# Side-chain substitutions in a minibinder against ribosomal protein bS6

Target, small ribosomal subunit protein bS6 from a Gemmatimonadota bacterium: MSEPANNLRSMHVRSYETVVIIDSKLEEAPLEEEISAIEGLIASNQGEVLDTERWGSRKLSYEINDAHQGNFTLIRFDGEPALVDVLDRSFKLNGRVLRHMTKRVRKHPAHVYEKAEQAEKTEQADKAEQADKKTGAEA

Starting minibinder, 81 residues: MAEELKRQIRVMLRAVDNAPKFSPDFKRDMKMRYRLMMLRIKKVQASGYSSALKAMILNSVRASLRILNRRFNSYKESVSQ

A model of the two together, with the target as the first chain:
């Protein structure tokens, strides 16, 4: 009996969390562009982005490039260890990234699953309401 | 692009639910990942972002979806033997 497909791909796939601190002077649209570029880089290198949490602007314990605040974002992803090196290099070359830290995790936290469950409840409610409208119109 | 991605995710969610040989843990994990992608797409659709930024984000989601679909198909093959 062969092992599940997870074993074939997950022999080298690990779970990670990256905290990235981006220049707080960026408005929402440029900030989202930076975050989306990070997510795209992960996906382009055979990684899978599971979740992105915006923690907002927070004070830094010391100044970085004259910044007293930075915008903190947490990105949860799966990928091969080499992807971490790709991200590290990308962050070091990006002048808008003030700081970053990536760590391996054993599993993603429970609230990620809760977000997925909430999305399911909303999707089911939306589909039920839409189906009722179509059925009623035709009837 | 967003509506096509959502349609594909709905197809995959049904496929996971209806897969008799998938373990409960694998089903739960796959459904979680597909639902998070769906949530991401809906958030982008509701945003005030430019069309160019929305397209960039959705291309990232599409790339992740392709990877997740490959994981689904590989697992399906492994448990069908």
């Amino acid at each position: 009996m062969s092992e599940p497909a997870n074993n074939l791909r997950s022999m080298h796939v690990r779970s990670y969390e990256t905290v990235v601190i981006i220049d707080s002077k960026l408005e929402e649209a440029p900030l989202e562009e930076e975050i989306s570029a990070i997510e795209g880089l992960i996906a382009s290198n055979q990684g899978e982005v599971l979740d992105t949490e915006r923690w907002g602007s927070r004070k830094l314990s010391y100044e970085i490039n004259d910044a007293h605040q930075g915008n903190f974002t947490l990105i949860r992803f799966d990928g091969e260890p080499a992807l971490v090196d790709v991200l590290d290099r990308s962050f070091k070359l990006n002048g808008r990234v003030l700081r970053h830290m990536t760590k391996r995790v054993r599993k993603h936290p429970a609230h990620v699953y809760e977000k997925a469950e909430q999305a399911e409840k909303t999707e089911q409610a939306d589909k039920a309401e839409q189906a009722d409208k179509k059925t009623g119109a035709e009837a | 692009m967003a509506e096509e991605l959502k349609r594909q995710i709905r197809v995959m969610l049904r496929a996971v639910d209806n897969a008799p040989k998938f373990s409960p843990d694998f089903k739960r994990d796959m459904k979680m990942r597909y639902r998070l992608m769906m949530l991401r797409i809906k958030k982008v659709q509701a945003s005030g972002y430019s069309s160019a930024l929305k397209a960039m984000i959705l291309n990232s989601v599409r790339a992740s979806l392709r990877i997740l679909n490959r994981r689904f198909n590989s697992y399906k093959e492994s448990v069908s033997q």

The site was strongly acidic. On the target, one helix presented Glu28, Glu32, Glu33 and Glu39, a loop supplied Gln46, and the strands carried Glu48, Leu50 and Asp78. Another helical stretch offered Tyr113 and Ala116, followed by Glu120 and Glu123. The starting binder met this surface mainly with helices 2 and 3 and the loop between them.

All structures and binding effects described here were computed, and only experiments could confirm them. Each mutant was built on the best design so far, the incumbent, and compared with it.

## Val16Thr

With threonine in place of Val16, predicted binding was essentially unchanged. Neither side chain made a lasting contact with the target from this position in helix 1, so the added hydroxyl had no evident partner there. The starting design remained the incumbent.

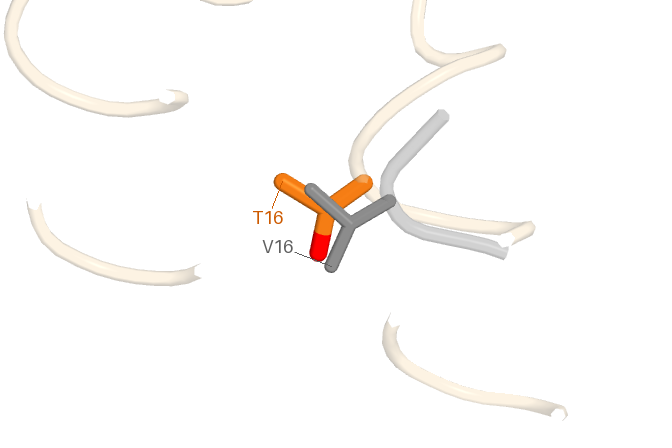
Threonine (new, orange) in place of Val16 (old, gray), with target residues, otherwise blue, too distant to appear. Throughout, dashed lines are the polar contacts of just the one model drawn; the text counts only contacts that most of the models share.

## Met32Val

Valine in place of Met32, in helix 2, was predicted to destabilize the complex. The methionine had rested against target Tyr113 and Ala116. A short, branched valine may not reach that nonpolar patch, although the mutant could not be placed reliably enough to check.

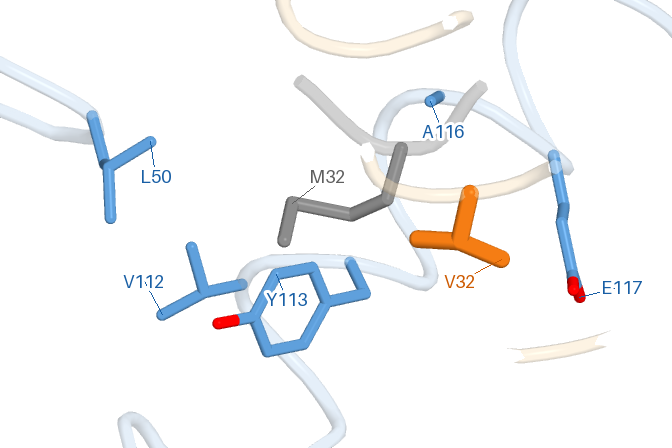
Valine in place of Met32, shown with target Leu50, Val112, Tyr113 and Ala116.

## Arg10Gln, Arg33Lys and Tyr49Met

Glutamine in place of Arg10, lysine in place of Arg33 and methionine in place of Tyr49 greatly reduced predicted binding. Arg10 had formed a salt bridge with target Glu123, Arg33 had bridged target Glu48 and Asp78, and the loop's Tyr49 had hydrogen-bonded to target Glu28. Each substitution removed or altered a polar group suited to carboxylates, but no trustworthy complex emerged and the blame could not be apportioned.

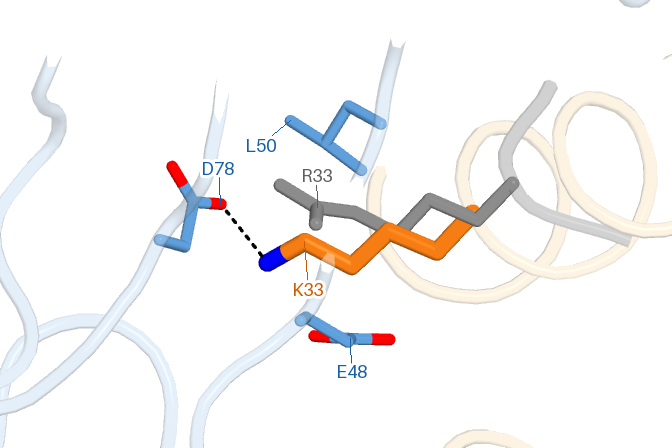
Lysine in place of Arg33, with target Glu48, Leu50 and Asp78.

## Ser60Val

With valine in place of Ser60, predicted affinity was much higher. The serine, in helix 3, had only grazed target Glu39, Gly40 and Ala43, whereas valine packed against target Glu39 and Val49. Its methyl groups probably filled space where a small hydroxyl had offered little. This mutant became the incumbent.

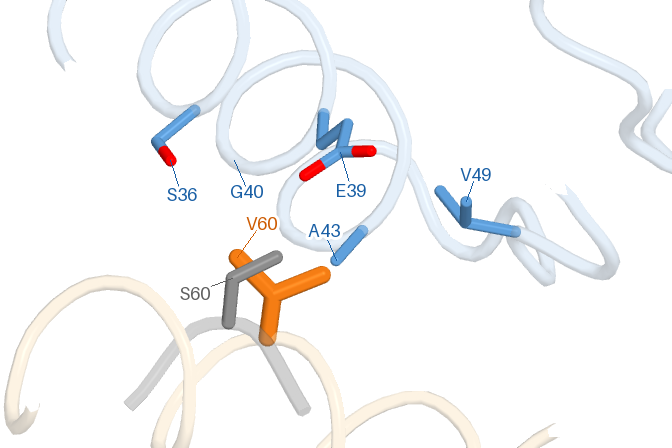
Valine in place of Ser60, with target Glu39, Gly40, Ala43 and Val49.

## Leu53Glu and Met56Ser

The mutant with glutamate in place of Leu53 and serine in place of Met56 was expected to be a far weaker binder. The original helix 3 side chains had covered target Glu32, Glu33, Ser36 and Ala37, but their replacements hardly reached that helix. The links from Arg40 to target Glu32 and from Tyr49 to target Glu28 also disappeared. Lost packing and charge repulsion probably both contributed.

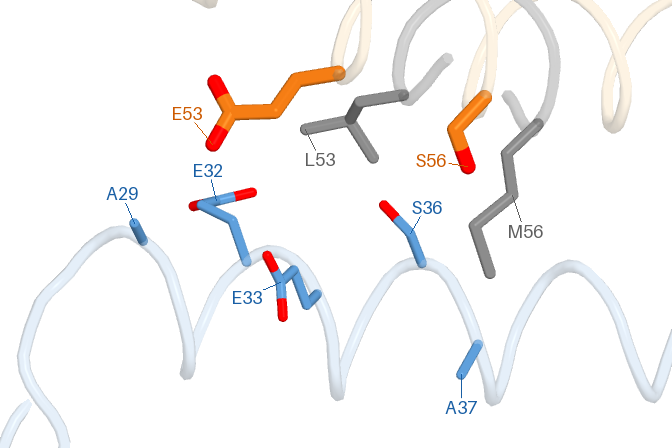
Glutamate in place of Leu53 and serine in place of Met56, with target Ala29, Glu32, Glu33 and Ser36.

## Leu13Ile, Ile57Tyr and Arg71Lys

Isoleucine in place of Leu13, tyrosine in place of Ile57 and lysine in place of Arg71 were together predicted to diminish binding. Ile57 had leaned on target Glu32; tyrosine hydrogen-bonded to it and reached target Ser36 and Glu39. However, Arg40 lost target Glu32 and Tyr49 lost its bond to target Glu28, perhaps because the ring crowded them. Position 13 stayed off the interface, and position 71 gave up only marginal contact.

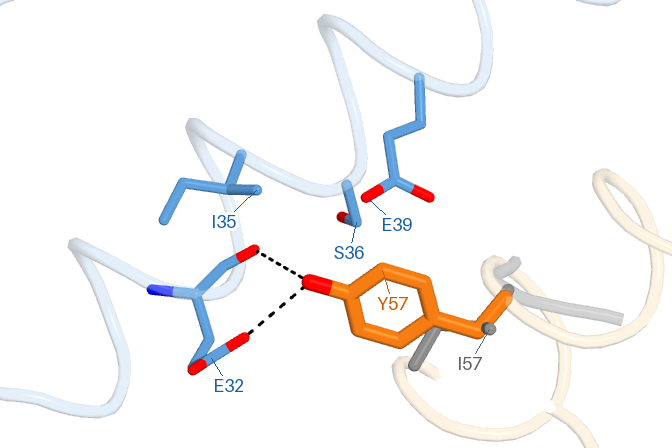
Tyrosine in place of Ile57, with target Glu32, Ile35, Ser36 and Glu39.

## Ile67Ala, Leu68Ala and Ser80Asn

Alanine in place of both Ile67 and Leu68, with asparagine in place of Ser80, improved predicted binding. Ile67 had touched target Gln46, whereas Ala67 settled against target Glu48, from which position 68 largely withdrew. Position 80 had no stable contact either way. Trimming helix 3 may have allowed a closer fit, since Arg71 gained a salt bridge to target Asp78 and Met38 reached target Glu123. All three substitutions were carried forward, their separate effects unresolved.

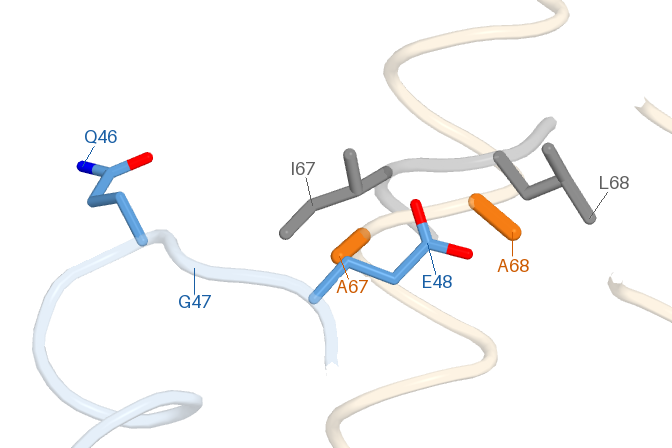
Alanine in place of Ile67 and of Leu68, with target Gln46, Gly47 and Glu48.

## Leu36Val

Valine in place of Leu36 gave a much lower predicted affinity. From helix 2, leucine had reached target Lys115 and Ala116, while valine met target Leu50 instead. Neighboring Met38 and Leu39 lost packing, and Arg71 parted from target Asp78. Both side chains are hydrophobic, so leucine's length and shape, or its greater preference for helices, probably made the difference.

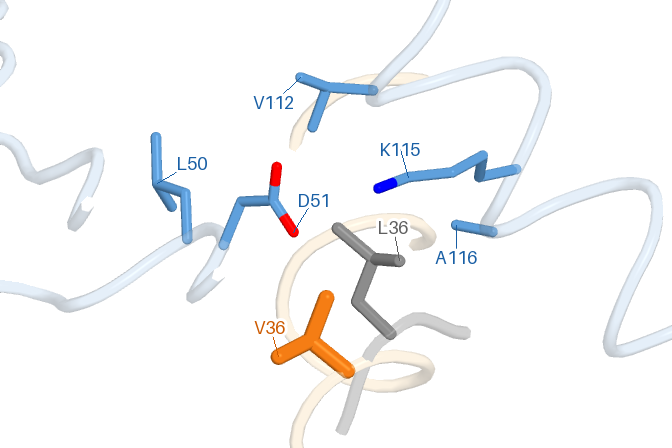
Valine in place of Leu36, with target Leu50, Lys115 and Ala116.

## Leu53Lys, Met56Val and Ala63Trp

Lysine in place of Leu53, valine in place of Met56 and tryptophan in place of Ala63 left predicted binding about the same. Lysine covered less of the target helix than leucine but formed a salt bridge with target Glu32, which Arg40 relinquished. Valine loosened the contact with target Ser36, while tryptophan firmed up the one with target Ala43. Gains and losses apparently cancelled, and the incumbent stayed.

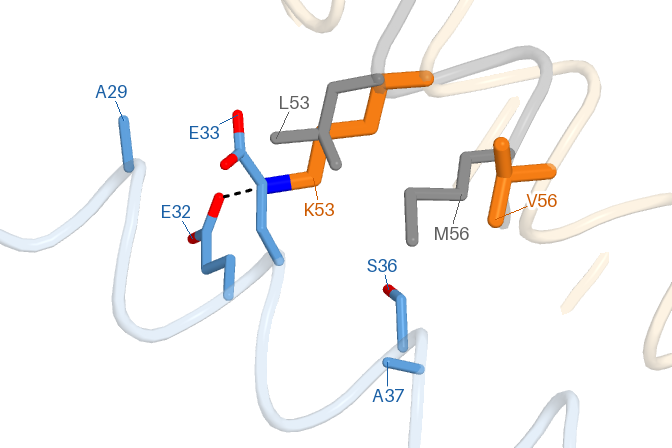
Lysine in place of Leu53 and valine in place of Met56, with target Glu32, Glu33 and Ser36.

## Asp29His

Histidine in place of Asp29 was predicted to destabilize the complex severely. In the incumbent, this helix 2 aspartate hydrogen-bonded to target Tyr113, which histidine merely brushed. Ala67 also came away from target Glu48. A compact carboxylate is a good acceptor for a tyrosine hydroxyl, which may explain why an acid suited this spot on an acidic target.

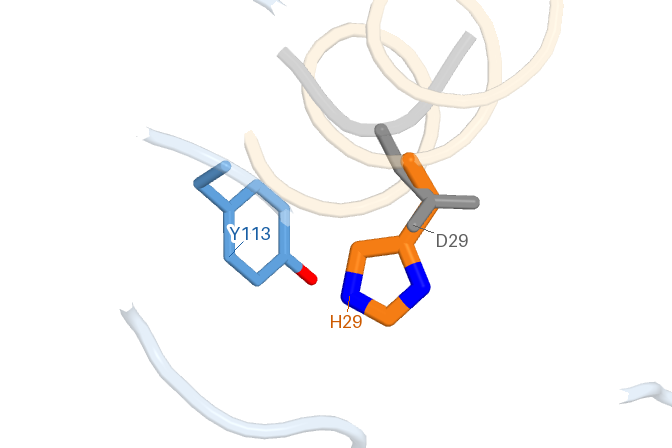
Histidine in place of Asp29, with target Tyr113.

## Arg33Phe, Lys42Ser and Ala68Asn

With phenylalanine in place of Arg33, serine in place of Lys42 and asparagine in place of Ala68, predicted binding was sharply reduced. Arg33 had paired with target Glu48 and Asp78, and Lys42 with target Glu123, while Ala68 had made little contact. Neutral replacements cannot keep those salt bridges, a plausible cause, though the mutant's bound arrangement was too uncertain to inspect.

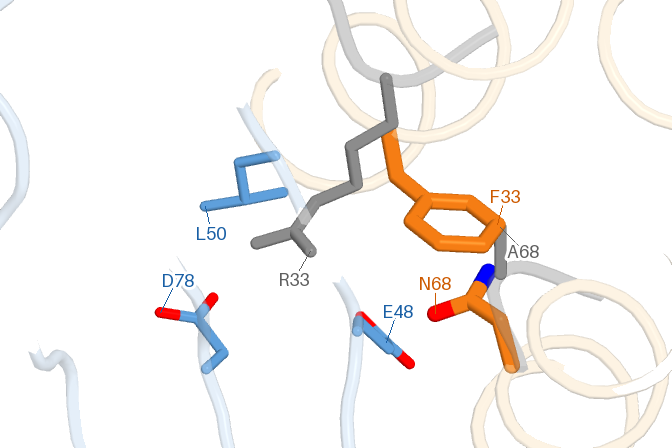
Phenylalanine in place of Arg33 and asparagine in place of Ala68, with target Glu48, Leu50 and Asp78.

## Arg71Glu

Glutamate in place of Arg71 was expected to make a much weaker binder. The incumbent's arginine bridged target Glu48 and Asp78 from helix 3. Glutamate found no lasting partner, and Arg33 lost its own bridge to target Asp78. Repulsion from the reversed charge probably unsettled the surrounding interface.

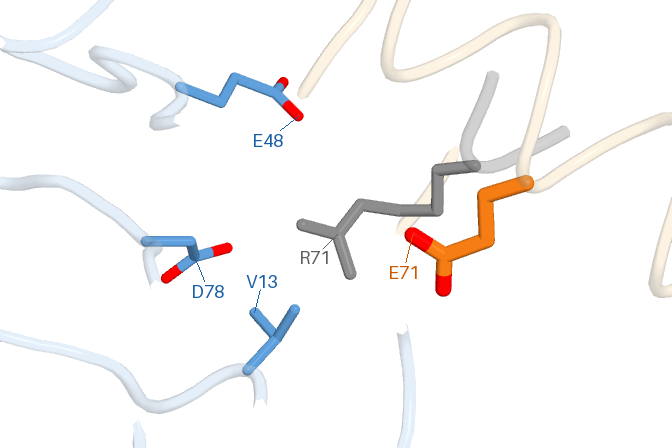
Glutamate in place of Arg71, with target Val13, Glu48 and Asp78.

## Leu36Lys, Tyr49Leu and Ala67Leu

For the mutant with lysine in place of Leu36 and leucine in place of both Tyr49 and Ala67, predicted affinity was far lower. No reliable binding geometry was obtained. Lysine may have been repelled by target Lys115, against which Leu36 had rested. Leu49 could not reproduce tyrosine's hydrogen bond to target Glu28, and Leu67 may have crowded target Glu48.

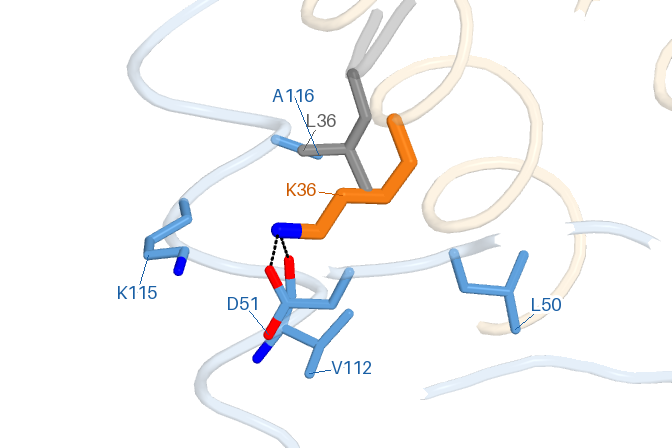
Lysine in place of Leu36, with target Leu50, Asp51, Lys115 and Ala116.

## Arg10Asn, Leu36Arg and Arg70Tyr

Asparagine in place of Arg10, arginine in place of Leu36 and tyrosine in place of Arg70 were predicted to diminish binding greatly. Positions 10 and 70 had little or no contact before or after. Arg36 abandoned target Lys115 and Ala116 for target Val49, Leu50 and a salt bridge with target Glu39. Arg28 and Leu39 also lost packing against target Tyr113 and Lys115, respectively, suggesting that the new bridge could not repay a loosened hold on that helix.

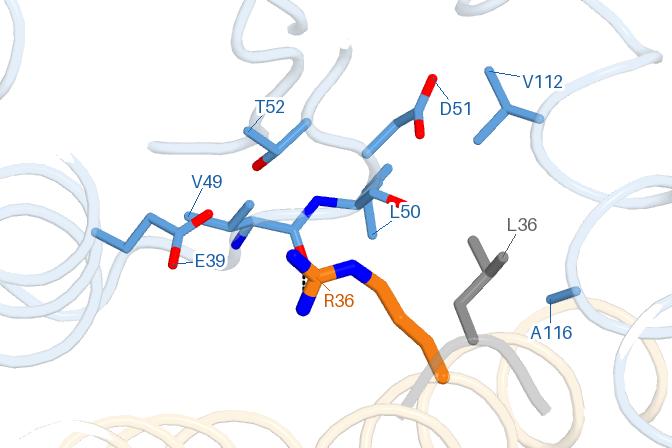
Arginine in place of Leu36, with target Glu39, Val49, Leu50 and Ala116.

## Asp29Trp

Tryptophan in place of Asp29 strongly reduced predicted binding. The hydrogen bond to target Tyr113 vanished, and the indole only skimmed that residue. As with histidine, an aromatic ring seemed a poor replacement for a well-placed acceptor.

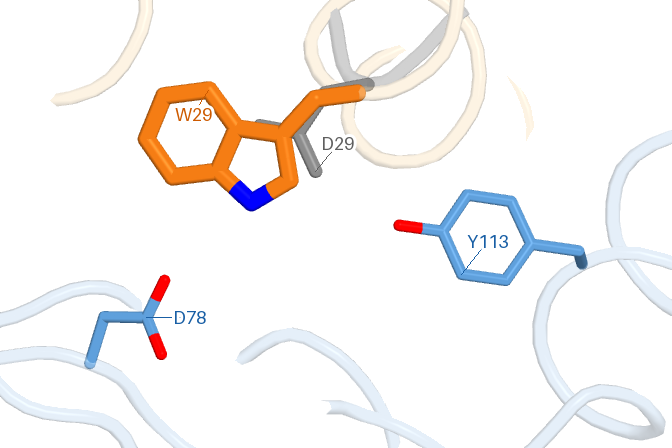
Tryptophan in place of Asp29, with target Asp78 and Tyr113.

## Met32Phe, Met38Asn and Tyr49His

Combining phenylalanine in place of Met32, asparagine in place of Met38 and histidine in place of Tyr49 was predicted to destabilize the complex substantially. Phenylalanine kept methionine's partners, target Leu50, Val112, Tyr113 and Ala116, but Leu36 and Leu39 slipped off target Lys115, possibly displaced by the rigid ring. Asn38 lost target Glu123, and His49 lacked the hydrogen bond to target Glu28. Any of these could have contributed.

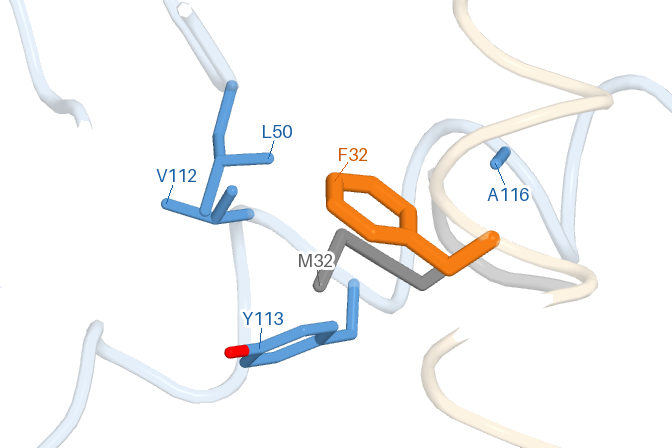
Phenylalanine in place of Met32, with target Leu50, Val112, Tyr113 and Ala116.

## Asp25Glu and Met37Lys

Glutamate in place of Asp25 and lysine in place of Met37, both in helix 2, were predicted to boost binding. Methionine had scarcely met target Glu48, whereas lysine lay against it and formed a salt bridge. Position 25 remained out of contact, making lysine the likelier contributor, though it was not tested alone. Arg71 lost its bridges to target Glu48 and Asp78, so these seemed dispensable in this setting. Both substitutions entered the incumbent.

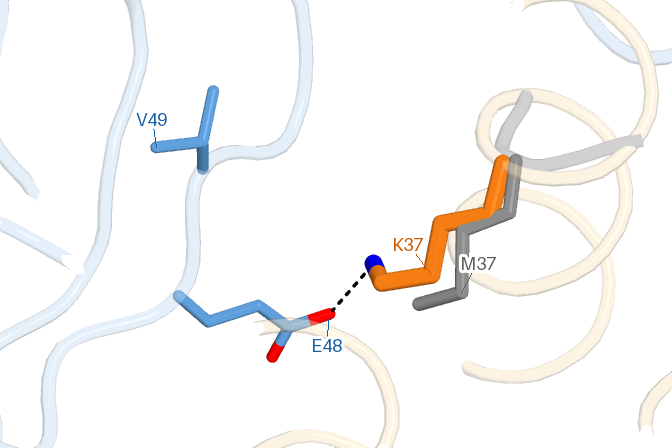
Lysine in place of Met37, with target Glu48 and Val49.

## Arg70Tyr

With tyrosine in place of Arg70, predicted affinity was about level. Arginine had hydrogen-bonded to the backbone of target Gln46; tyrosine instead packed and hydrogen-bonded with target Asn7 and Ser10. This looked like an even exchange, and the incumbent kept its arginine. It also suggested that Tyr70 was not the main liability in the earlier mutant containing Arg36.

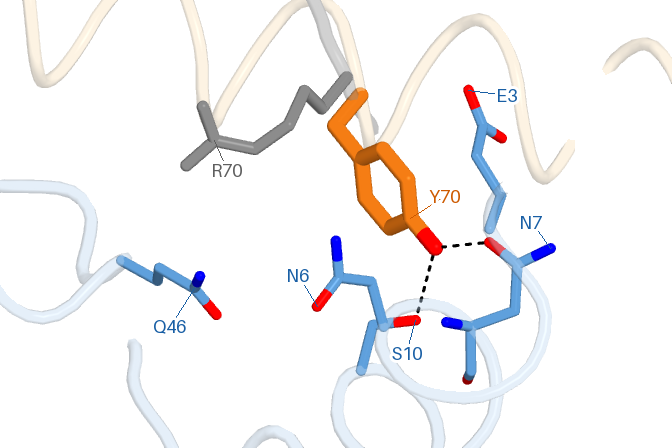
Tyrosine in place of Arg70, with target Asn7, Ser10 and Gln46.

## Arg40Lys and Ala68Tyr

Lysine in place of Arg40 and tyrosine in place of Ala68 yielded what was expected to be a weaker binder. Arginine's broad guanidinium had spanned target Glu32 and Glu39, but lysine held only the former. Tyrosine pressed against target Glu48 and hydrogen-bonded to the backbone of target Val49, while Lys37 lost its salt bridge to target Glu48. The ring may have displaced a more useful interaction, and neither substitution was kept.

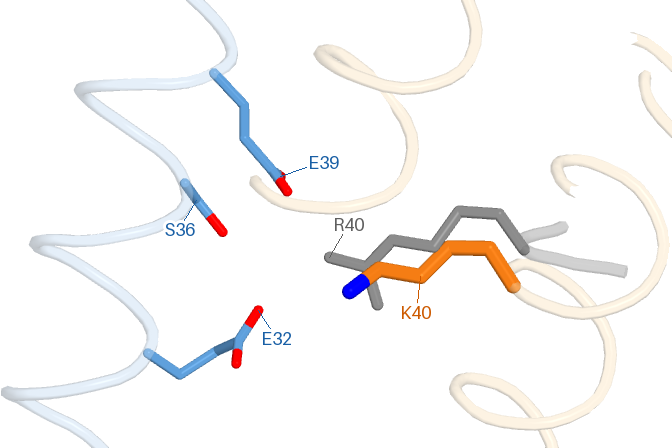
Lysine in place of Arg40, with target Glu32, Ser36 and Glu39.

## The resulting design

The best design overall had this sequence: MAEELKRQIRVMLRAVDNAPKFSPEFKRDMKMRYRLKMLRIKKVQASGYSSALKAMILNVVRASLRAANRRFNSYKESVNQ

It differed from the start by Glu25, Lys37, Val60, Ala67, Ala68 and Asn80. Its predicted binding was greatly improved, and its interface was modelled with confidence.

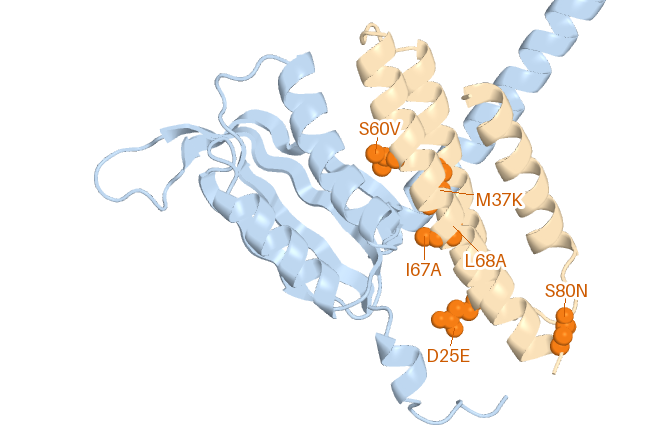
The whole final complex, with the target pale blue, the binder pale orange and side chains that differ from the start as orange spheres.

## What this target wants from a binder

The predictions favored well-fitted nonpolar side chains among positive charges. On binder helix 2, flexible Met32 and Leu36 covered the patch around target Tyr113, Lys115 and Ala116, with Asp29 hydrogen-bonding to the tyrosine. On helix 3, Leu53, Met56 and Ile57 lined the target's acidic helix, and a compact hydrophobe, valine, at position 60 gave the clearest individual gain. Small residues suited positions 67 and 68, although these were changed only in combinations.

For the target's carboxylates, the favored arrangement put Arg33 and Lys37 at target Glu48, Arg33 also at target Asp78, Arg40 between target Glu32 and Glu39, and Lys42 at target Glu123. Tyr49 supplied a hydrogen bond to target Glu28. Support for these residues likewise came from contacts and combined substitutions.

The predictions argued against shortening binder positions 32 or 36, placing a ring at 29, or putting an acid at 71. Less directly, they disfavored a positive charge at 36, an acid at 53 and bulky rings at 57 or 68. New contacts tended not to pay when they displaced established ones.